A tyrosine stands on a helix of our target, the transcription antitermination protein NusB, with leucines and charged side chains around it. Facing it is a 72-residue minibinder that presents three β-strands.

The target sequence is: MRKVGIKSRRKARQLALEVAYRLDLLSEEVNSTCQDVLSREECDNMCREFLTVIITSLEQHIDKIDELIKDSLVNWDFDRLSYIERAIMRIAVAELLGAADVPYKVTLSEAVELAKTYSTPSAAAFINGILDNIVEKLGIKKE

The starting binder is: MRRELFERVLNQLEDYFKENFSELVDVMAIFDEEGGYAKFIFIYLDKSGKKKPSFIRLSFEELSYENALKEI

A model of the two together, with the target as the first chain:
Amino acid sequence: MRKVGIKSRRKARQLALEVAYRLDLLSEEVNSTCQDVLSREECDNMCREFLTVIITSLEQHIDKIDELIKDSLVNWDFDRLSYIERAIMRIAVAELLGAADVPYKVTLSEAVELAKTYSTPSAAAFINGILDNIVEKLGIKKE
Amino acid sequence: MRRELFERVLNQLEDYFKENFSELVDVMAIFDEEGGYAKFIFIYLDKSGKKKPSFIRLSFEELSYENALKEI
Repeated sequence: MRKVGIKSRRKARQLALEVAYRLDLLSEEVNSTCQDVLSREECDNMCREFLTVIITSLEQHIDKIDELIKDSLVNWDFDRLSYIERAIMRIAVAELLGAADVPYKVTLSEAVELAKTYSTPSAAAFINGILDNIVEKLGIKKE
Repeated sequence: MRRELFERVLNQLEDYFKENFSELVDVMAIFDEEGGYAKFIFIYLDKSGKKKPSFIRLSFEELSYENALKEI
């Protein structure tokens, strides 16, 4: 039943990455950034709904999200992260907090794939380690 | 290959922004095989020092430095 939505949700994560990246680099308002991104991309209803979940969670929880990332970094400054790496981690944690129906392994796998696509394999491994630690801190049960 | 062309166009555009504006701050480059397009988001400082985005989206069939410049 949810197999049809996999591509829609994957697209939504790509768009969320763009939104988070732009919010970090530019002094833009969240809603106007989302509307601009949606105006430039084909996004079905499922994609739009999932994007809204991620961005609403990101906006609502940004201080907690950044704190979770900072606390999971070992000997690395949060401000030394590349803009892409920080954006990927931010949207992934926003998904963990806001999309309870998505298994955490899916969230992590999708973040790793974003990192492989838009950054490097070493960044993907780094991000996976950070997110795995955050999952543990959030008390999400690992089977 | 399309990936190699994408990378060459990306490198050429990076040089363009470095040469024509005060600073290239960062770039997000997207090679979407399923969608059949490349997308670039350049964040740069204009001549007055203001951060600006530039958005470039080209299908793989249209992907070239010349066509990308037309989007700027």

That tyrosine is the target's Y21. Every mutation we will see is in the binder, and each design is compared with the best so far, which we call the reference. All structures and changes in binding come from computation, and none has been checked by experiment.

## Design 1: I30K+R57E

With I30K+R57E, predicted binding is improved. On the first strand, I30 only rests against target Y118. Lysine keeps that contact, adds packing on T117 and hydrogen-bonds to Q14. On the third strand, E57 replaces a salt bridge to target E41 with a like-charge pairing. Binder Y37 and K51 also lose their hydrogen bonds to target K11 and the L25 backbone. The lysine probably outweighs these costs, though it is not tested alone. Both mutations enter the reference.

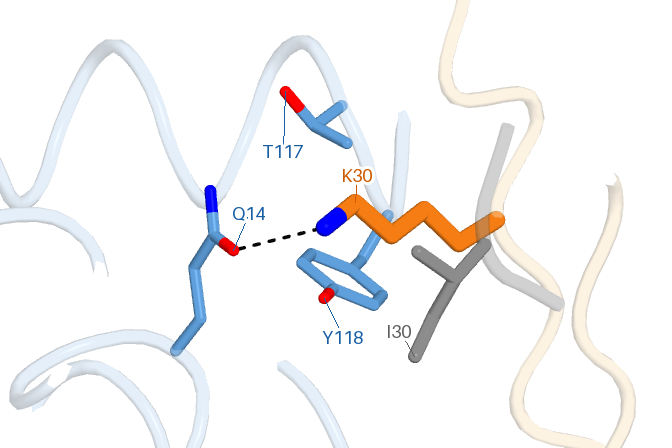
I30K beside target Q14, T117 and Y118, with the old side chain gray, the new one orange and target residues blue. Here and below, any dashes link polar atoms that lie close in one sampled model; a bond that most other predictions lack is treated as absent in the text.

## Design 2: D26E+V27M

D26E+V27M ranks far worse, so the reference stays. Binder D26 hydrogen-bonds to target Y21 and lies against Y21 and Y83, while V27 bonds to Y21 through its backbone. The variant cannot be placed reliably, so we can only suspect that longer side chains upset this close fit.

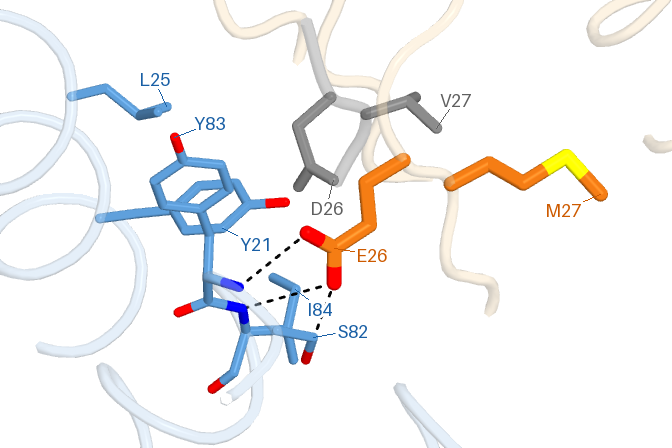
D26E+V27M near target Y21, L25, Y83 and I84.

## Design 3: I43V+P53E

I43V+P53E is predicted to weaken binding sharply and is dropped. Binder I43, on the second strand, covers target Y21, L25 and L26, and P53, on the third, also meets L26. No dependable complex emerges, but a smaller side chain and a new charge both seem poorly suited to this greasy patch.

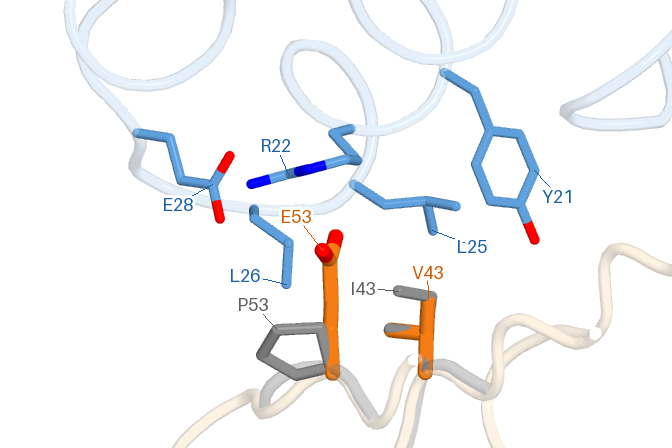
I43V+P53E laid onto the reference pose, near target Y21, L25 and L26.

## Design 4: M28L+F55L

For M28L+F55L, predicted binding is greatly reduced, and we keep the reference. Binder M28 reaches target L17, E18, Y21, I84 and Y118, whereas leucine misses L17 and E18. Binder F55 lies against R22 and R40, and leucine retains only R40. The backbone bond from V27 to Y21 goes too. Thinner packing at either position could explain the result.

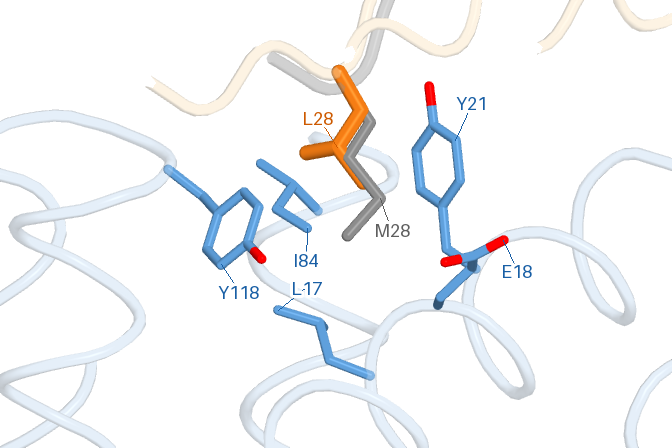
M28L among target L17, E18, Y21, I84 and Y118.

## Design 5: I43V+F55R

I43V+F55R is predicted to be strongly deleterious and is not kept. Its position on the target is uncertain. Valine offers less surface to the leucine patch, and arginine puts a positive charge where phenylalanine met target R22 and R40, so repulsion may contribute.

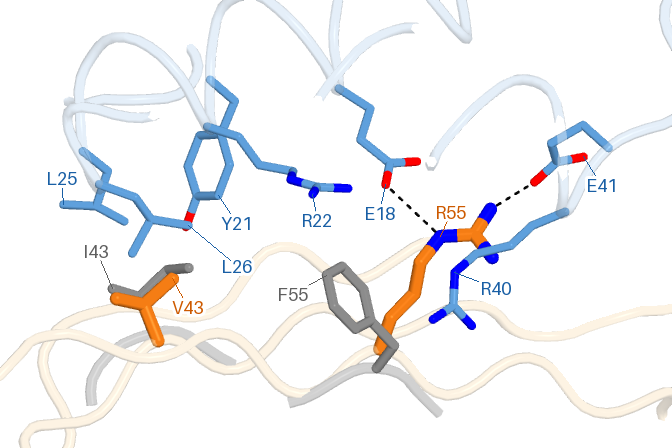
I43V+F55R near target Y21, R22, L25, L26 and R40.

## Design 6: A29Y+K51E

A29Y+K51E ranks well below the reference, which stands. Binder A29 only grazes target T117 and Y118, and K51 at this stage only brushes L25 and L26. The variant has no trustworthy placement, and such light contacts do not explain so large a loss.

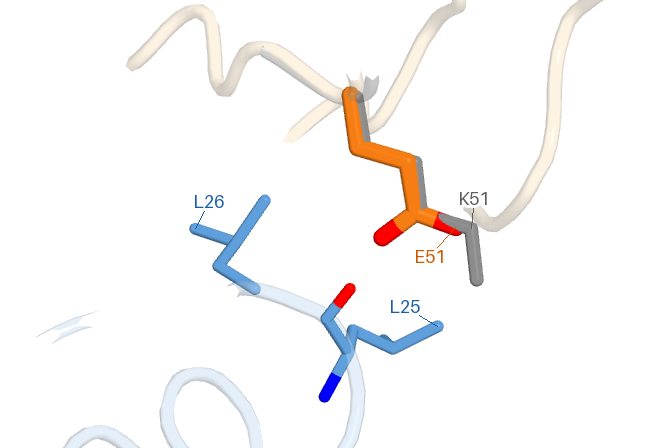
K51E laid onto the reference pose, beside target L25 and L26.

## Design 7: S54A+E57K

S54A+E57K is predicted to strengthen binding. Neither serine nor alanine at binder position 54 makes a lasting contact with the target. At 57, lysine turns the like-charge pairing with target E41 into a salt bridge. That is the likelier source of the gain, although the mutations come together. We carry both into the new reference.

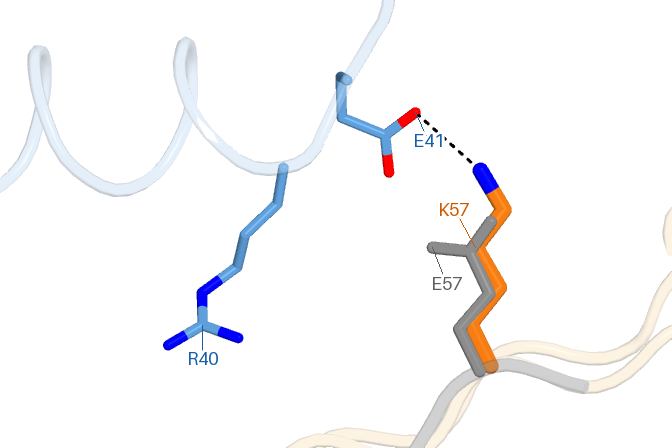
E57K beside target R40 and E41.

## Design 8: M28V+F55Y

Predicted binding is much reduced by M28V+F55Y, so neither is kept. Valine, like leucine, fails to reach target L17 and E18, and binder I43 slips off L25. Tyrosine preserves the packing on R22 and R40 and adds a hydrogen bond to R22. Suspicion therefore falls mainly on the shortened side chain at 28.

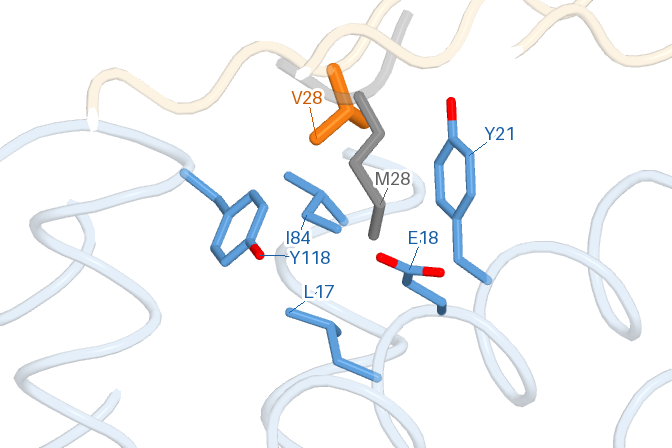
M28V among target L17, E18, Y21, I84 and Y118.

## Design 9: M28F+K30E

M28F+K30E ranks far worse and is set aside. With no reliable model of the complex, we can only infer why. A rigid ring may not fit where flexible methionine does, and glutamate cannot donate a hydrogen bond to target Q14 as lysine can.

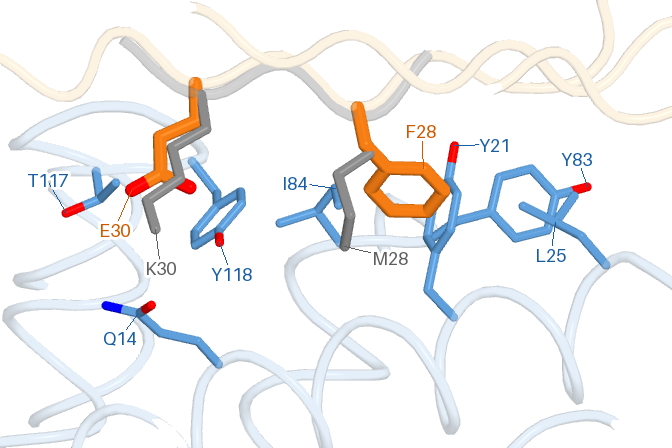
M28F+K30E laid onto the reference pose, near target Q14, Y21, I84, T117 and Y118.

## Design 10: K39N+I43L

K39N+I43L is predicted to be highly deleterious, leaving the reference in place. Binder K39, on the second strand, forms salt bridges with target E18 and E41, which neutral asparagine cannot do. Leucine also changes the shape offered to Y21, L25 and L26. The binding geometry is unresolved, and either change could be responsible.

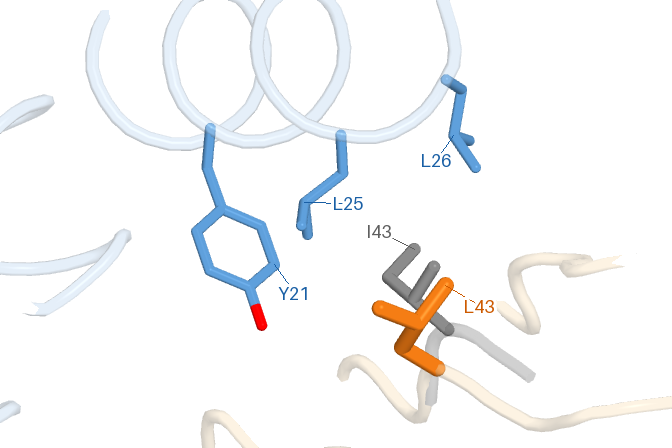
I43L beside target Y21, L25 and L26.

## Design 11: D26E+K51Q

With D26E+K51Q, predicted binding is sharply reduced, and the pair is dropped. Binder K51 has regained its hydrogen bond to the target L25 backbone in the current reference, and glutamine keeps it. Binder E26 still hydrogen-bonds to Y21 but now packs against L25 and Y83 instead of Y21 and Y83. Binder I43 loses Y21 as well. The hydrogen bonds survive, so looser packing around the tyrosine is a plausible cause.

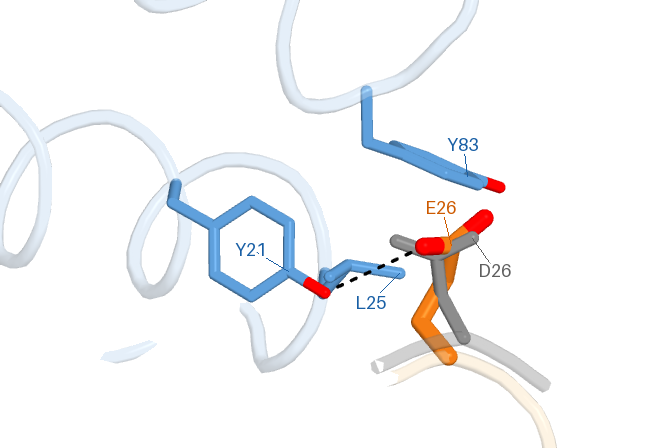
D26E beside target Y21, L25 and Y83.

## Design 12: D26E+F55W

D26E+F55W also falls far down the ranking and is discarded. No convincing arrangement is found. Tryptophan may be too bulky against target R22 and R40, but every design with glutamate at binder position 26 fares badly, which hints that aspartate's shorter reach matters.

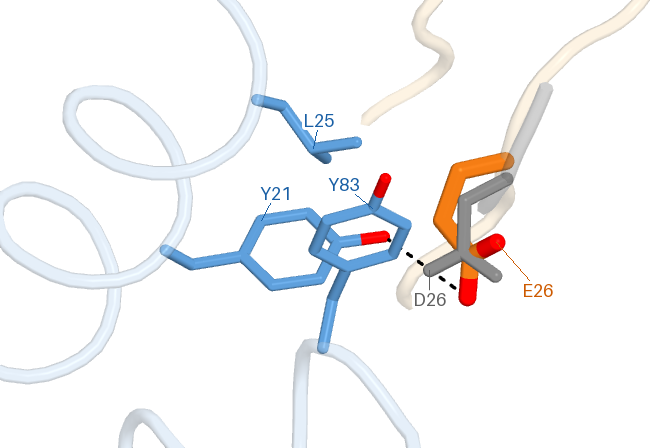
D26E near target Y21, L25 and Y83.

## Design 13: V25L+K39L

V25L+K39L is predicted to weaken binding greatly, and the reference holds. Binder V25, on the first strand, makes only glancing contact with target L25 and Y83. The new complex is too uncertain to read, but leucine at 39 cannot balance target E18 and E41, making the lost charge the stronger suspect.

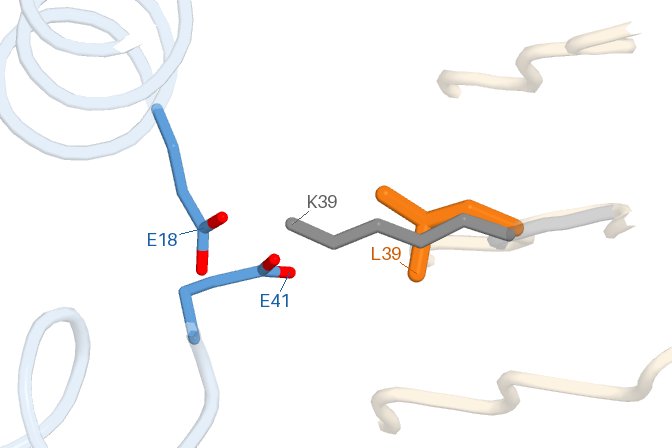
K39L laid onto the reference pose, beside target E18 and E41.

## Design 14: Y37M+I43T

Y37M+I43T ranks worse and is not adopted. Binder Y37 gives up its faint contact with target K11. The smaller, more polar T43 holds L25 and L26 but loses Y21. Meanwhile, binder K39 loses its salt bridge to E18 and sits near the like-charged K11. Both packing and charge pairing appear to suffer.

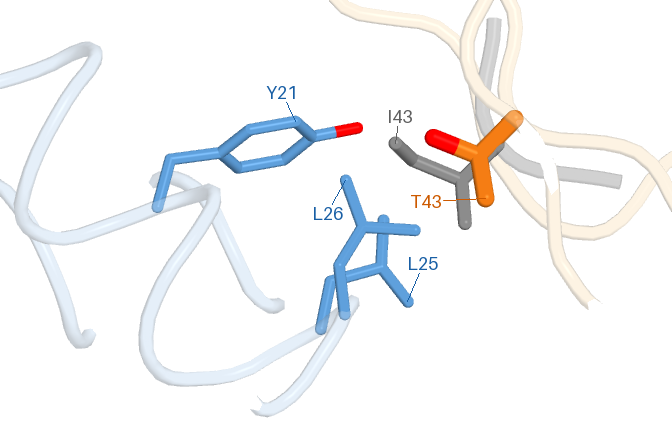
I43T beside target Y21, L25 and L26.

## Design 15: D26L+M28H

D26L+M28H is predicted to be severely deleterious, so we move on without it. The model cannot settle on a placement. Leucine at binder position 26 has no side-chain group to hydrogen-bond with target Y21, and histidine brings a polar ring to the largely nonpolar surface that methionine covers.

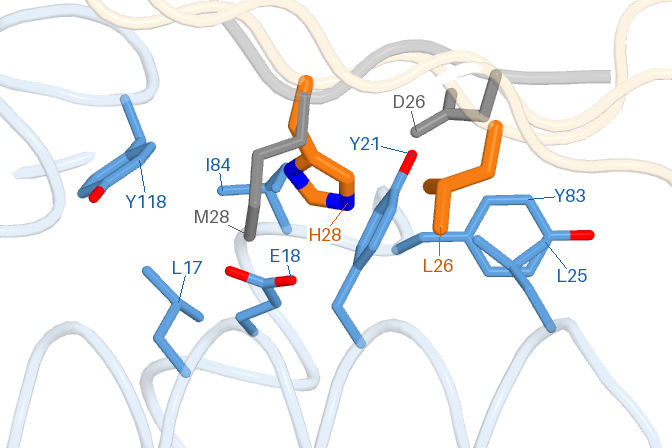
D26L+M28H laid onto the reference pose, near target L17, Y21, Y83, I84 and Y118.

## Design 16: I41K+K51Y

Under I41K+K51Y, predicted binding is greatly reduced, and the reference remains. Binder I41, on the second strand, rests on target E18. Lysine might seem a natural partner for that acid, yet no reliable complex results. It could crowd binder K39, or the tyrosine at 51 could be to blame.

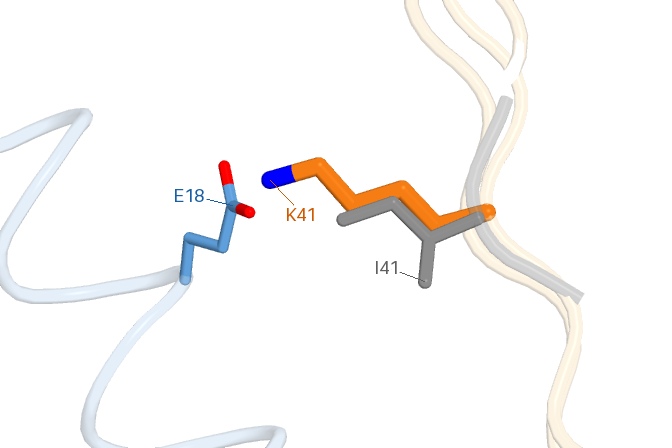
I41K laid onto the reference pose, beside target E18.

## Design 17: I43T+K51Y

I43T+K51Y ranks much worse and is left behind. Threonine again loses target Y21. Tyrosine forfeits the hydrogen bond to the L25 backbone and only skims L26. The drop is steeper than for Y37M+I43T, suggesting that tyrosine at 51 has a cost of its own.

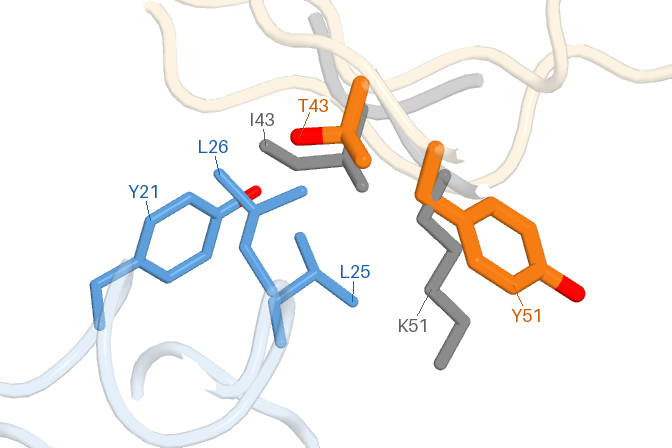
I43T+K51Y near target Y21, L25 and L26.

## Design 18: V25K+I43L

V25K+I43L is predicted to weaken binding substantially and is not kept. Lysine introduces a charge near target L25 and Y83, and leucine moves the branch point of the side chain covering Y21, L25 and L26. Without a dependable placement, we cannot say which matters more.

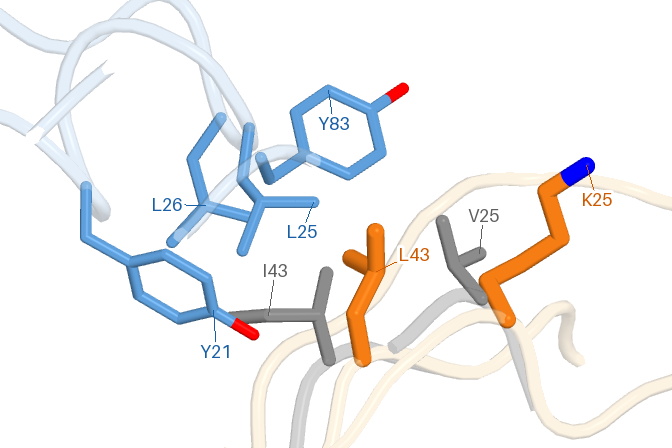
V25K+I43L near target Y21, L25, L26 and Y83.

## What the target asks for

The best design overall is design 7, which carries I30K+S54A+R57K relative to the start. It ranks far better than the starting binder, and its interface is predicted with confidence.

Its sequence is: MRRELFERVLNQLEDYFKENFSELVDVMAKFDEEGGYAKFIFIYLDKSGKKKPAFIKLSFEELSYENALKEI

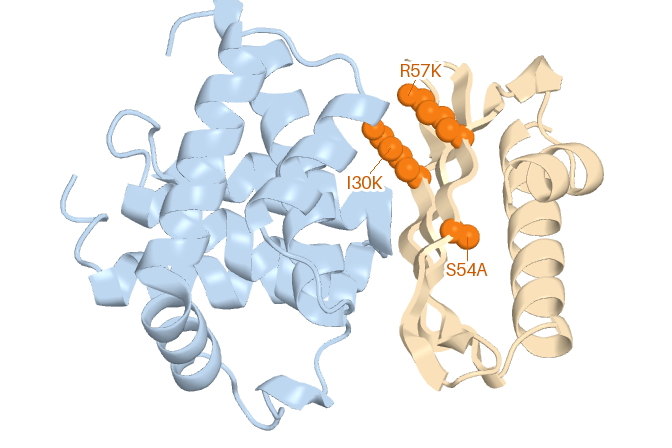
The final complex, with the target pale blue, the binder pale orange and side chains that differ from the start as orange spheres.

The predictions favor a close fit around target Y21, supplied by a short aspartate at binder position 26, the backbone of 27, a long, flexible methionine at 28 and isoleucine at 43. Binder I43 and P53 cover the target's leucine patch, while K51 bonds to its backbone. Phenylalanine at 55 suits target R22 and R40, and isoleucine at 41 rests on E18.

Around that core, the predictions favor lysines: at binder position 30 for target Q14, T117 and Y118, at 39 for E18 and E41, and at 57 for E41.

Because mutations always come in pairs, each preference is an inference. Still, the models argue against lengthening binder residue 26, shortening or stiffening 28, reshaping 43, removing the charge at 39, or facing target E41 with another acid.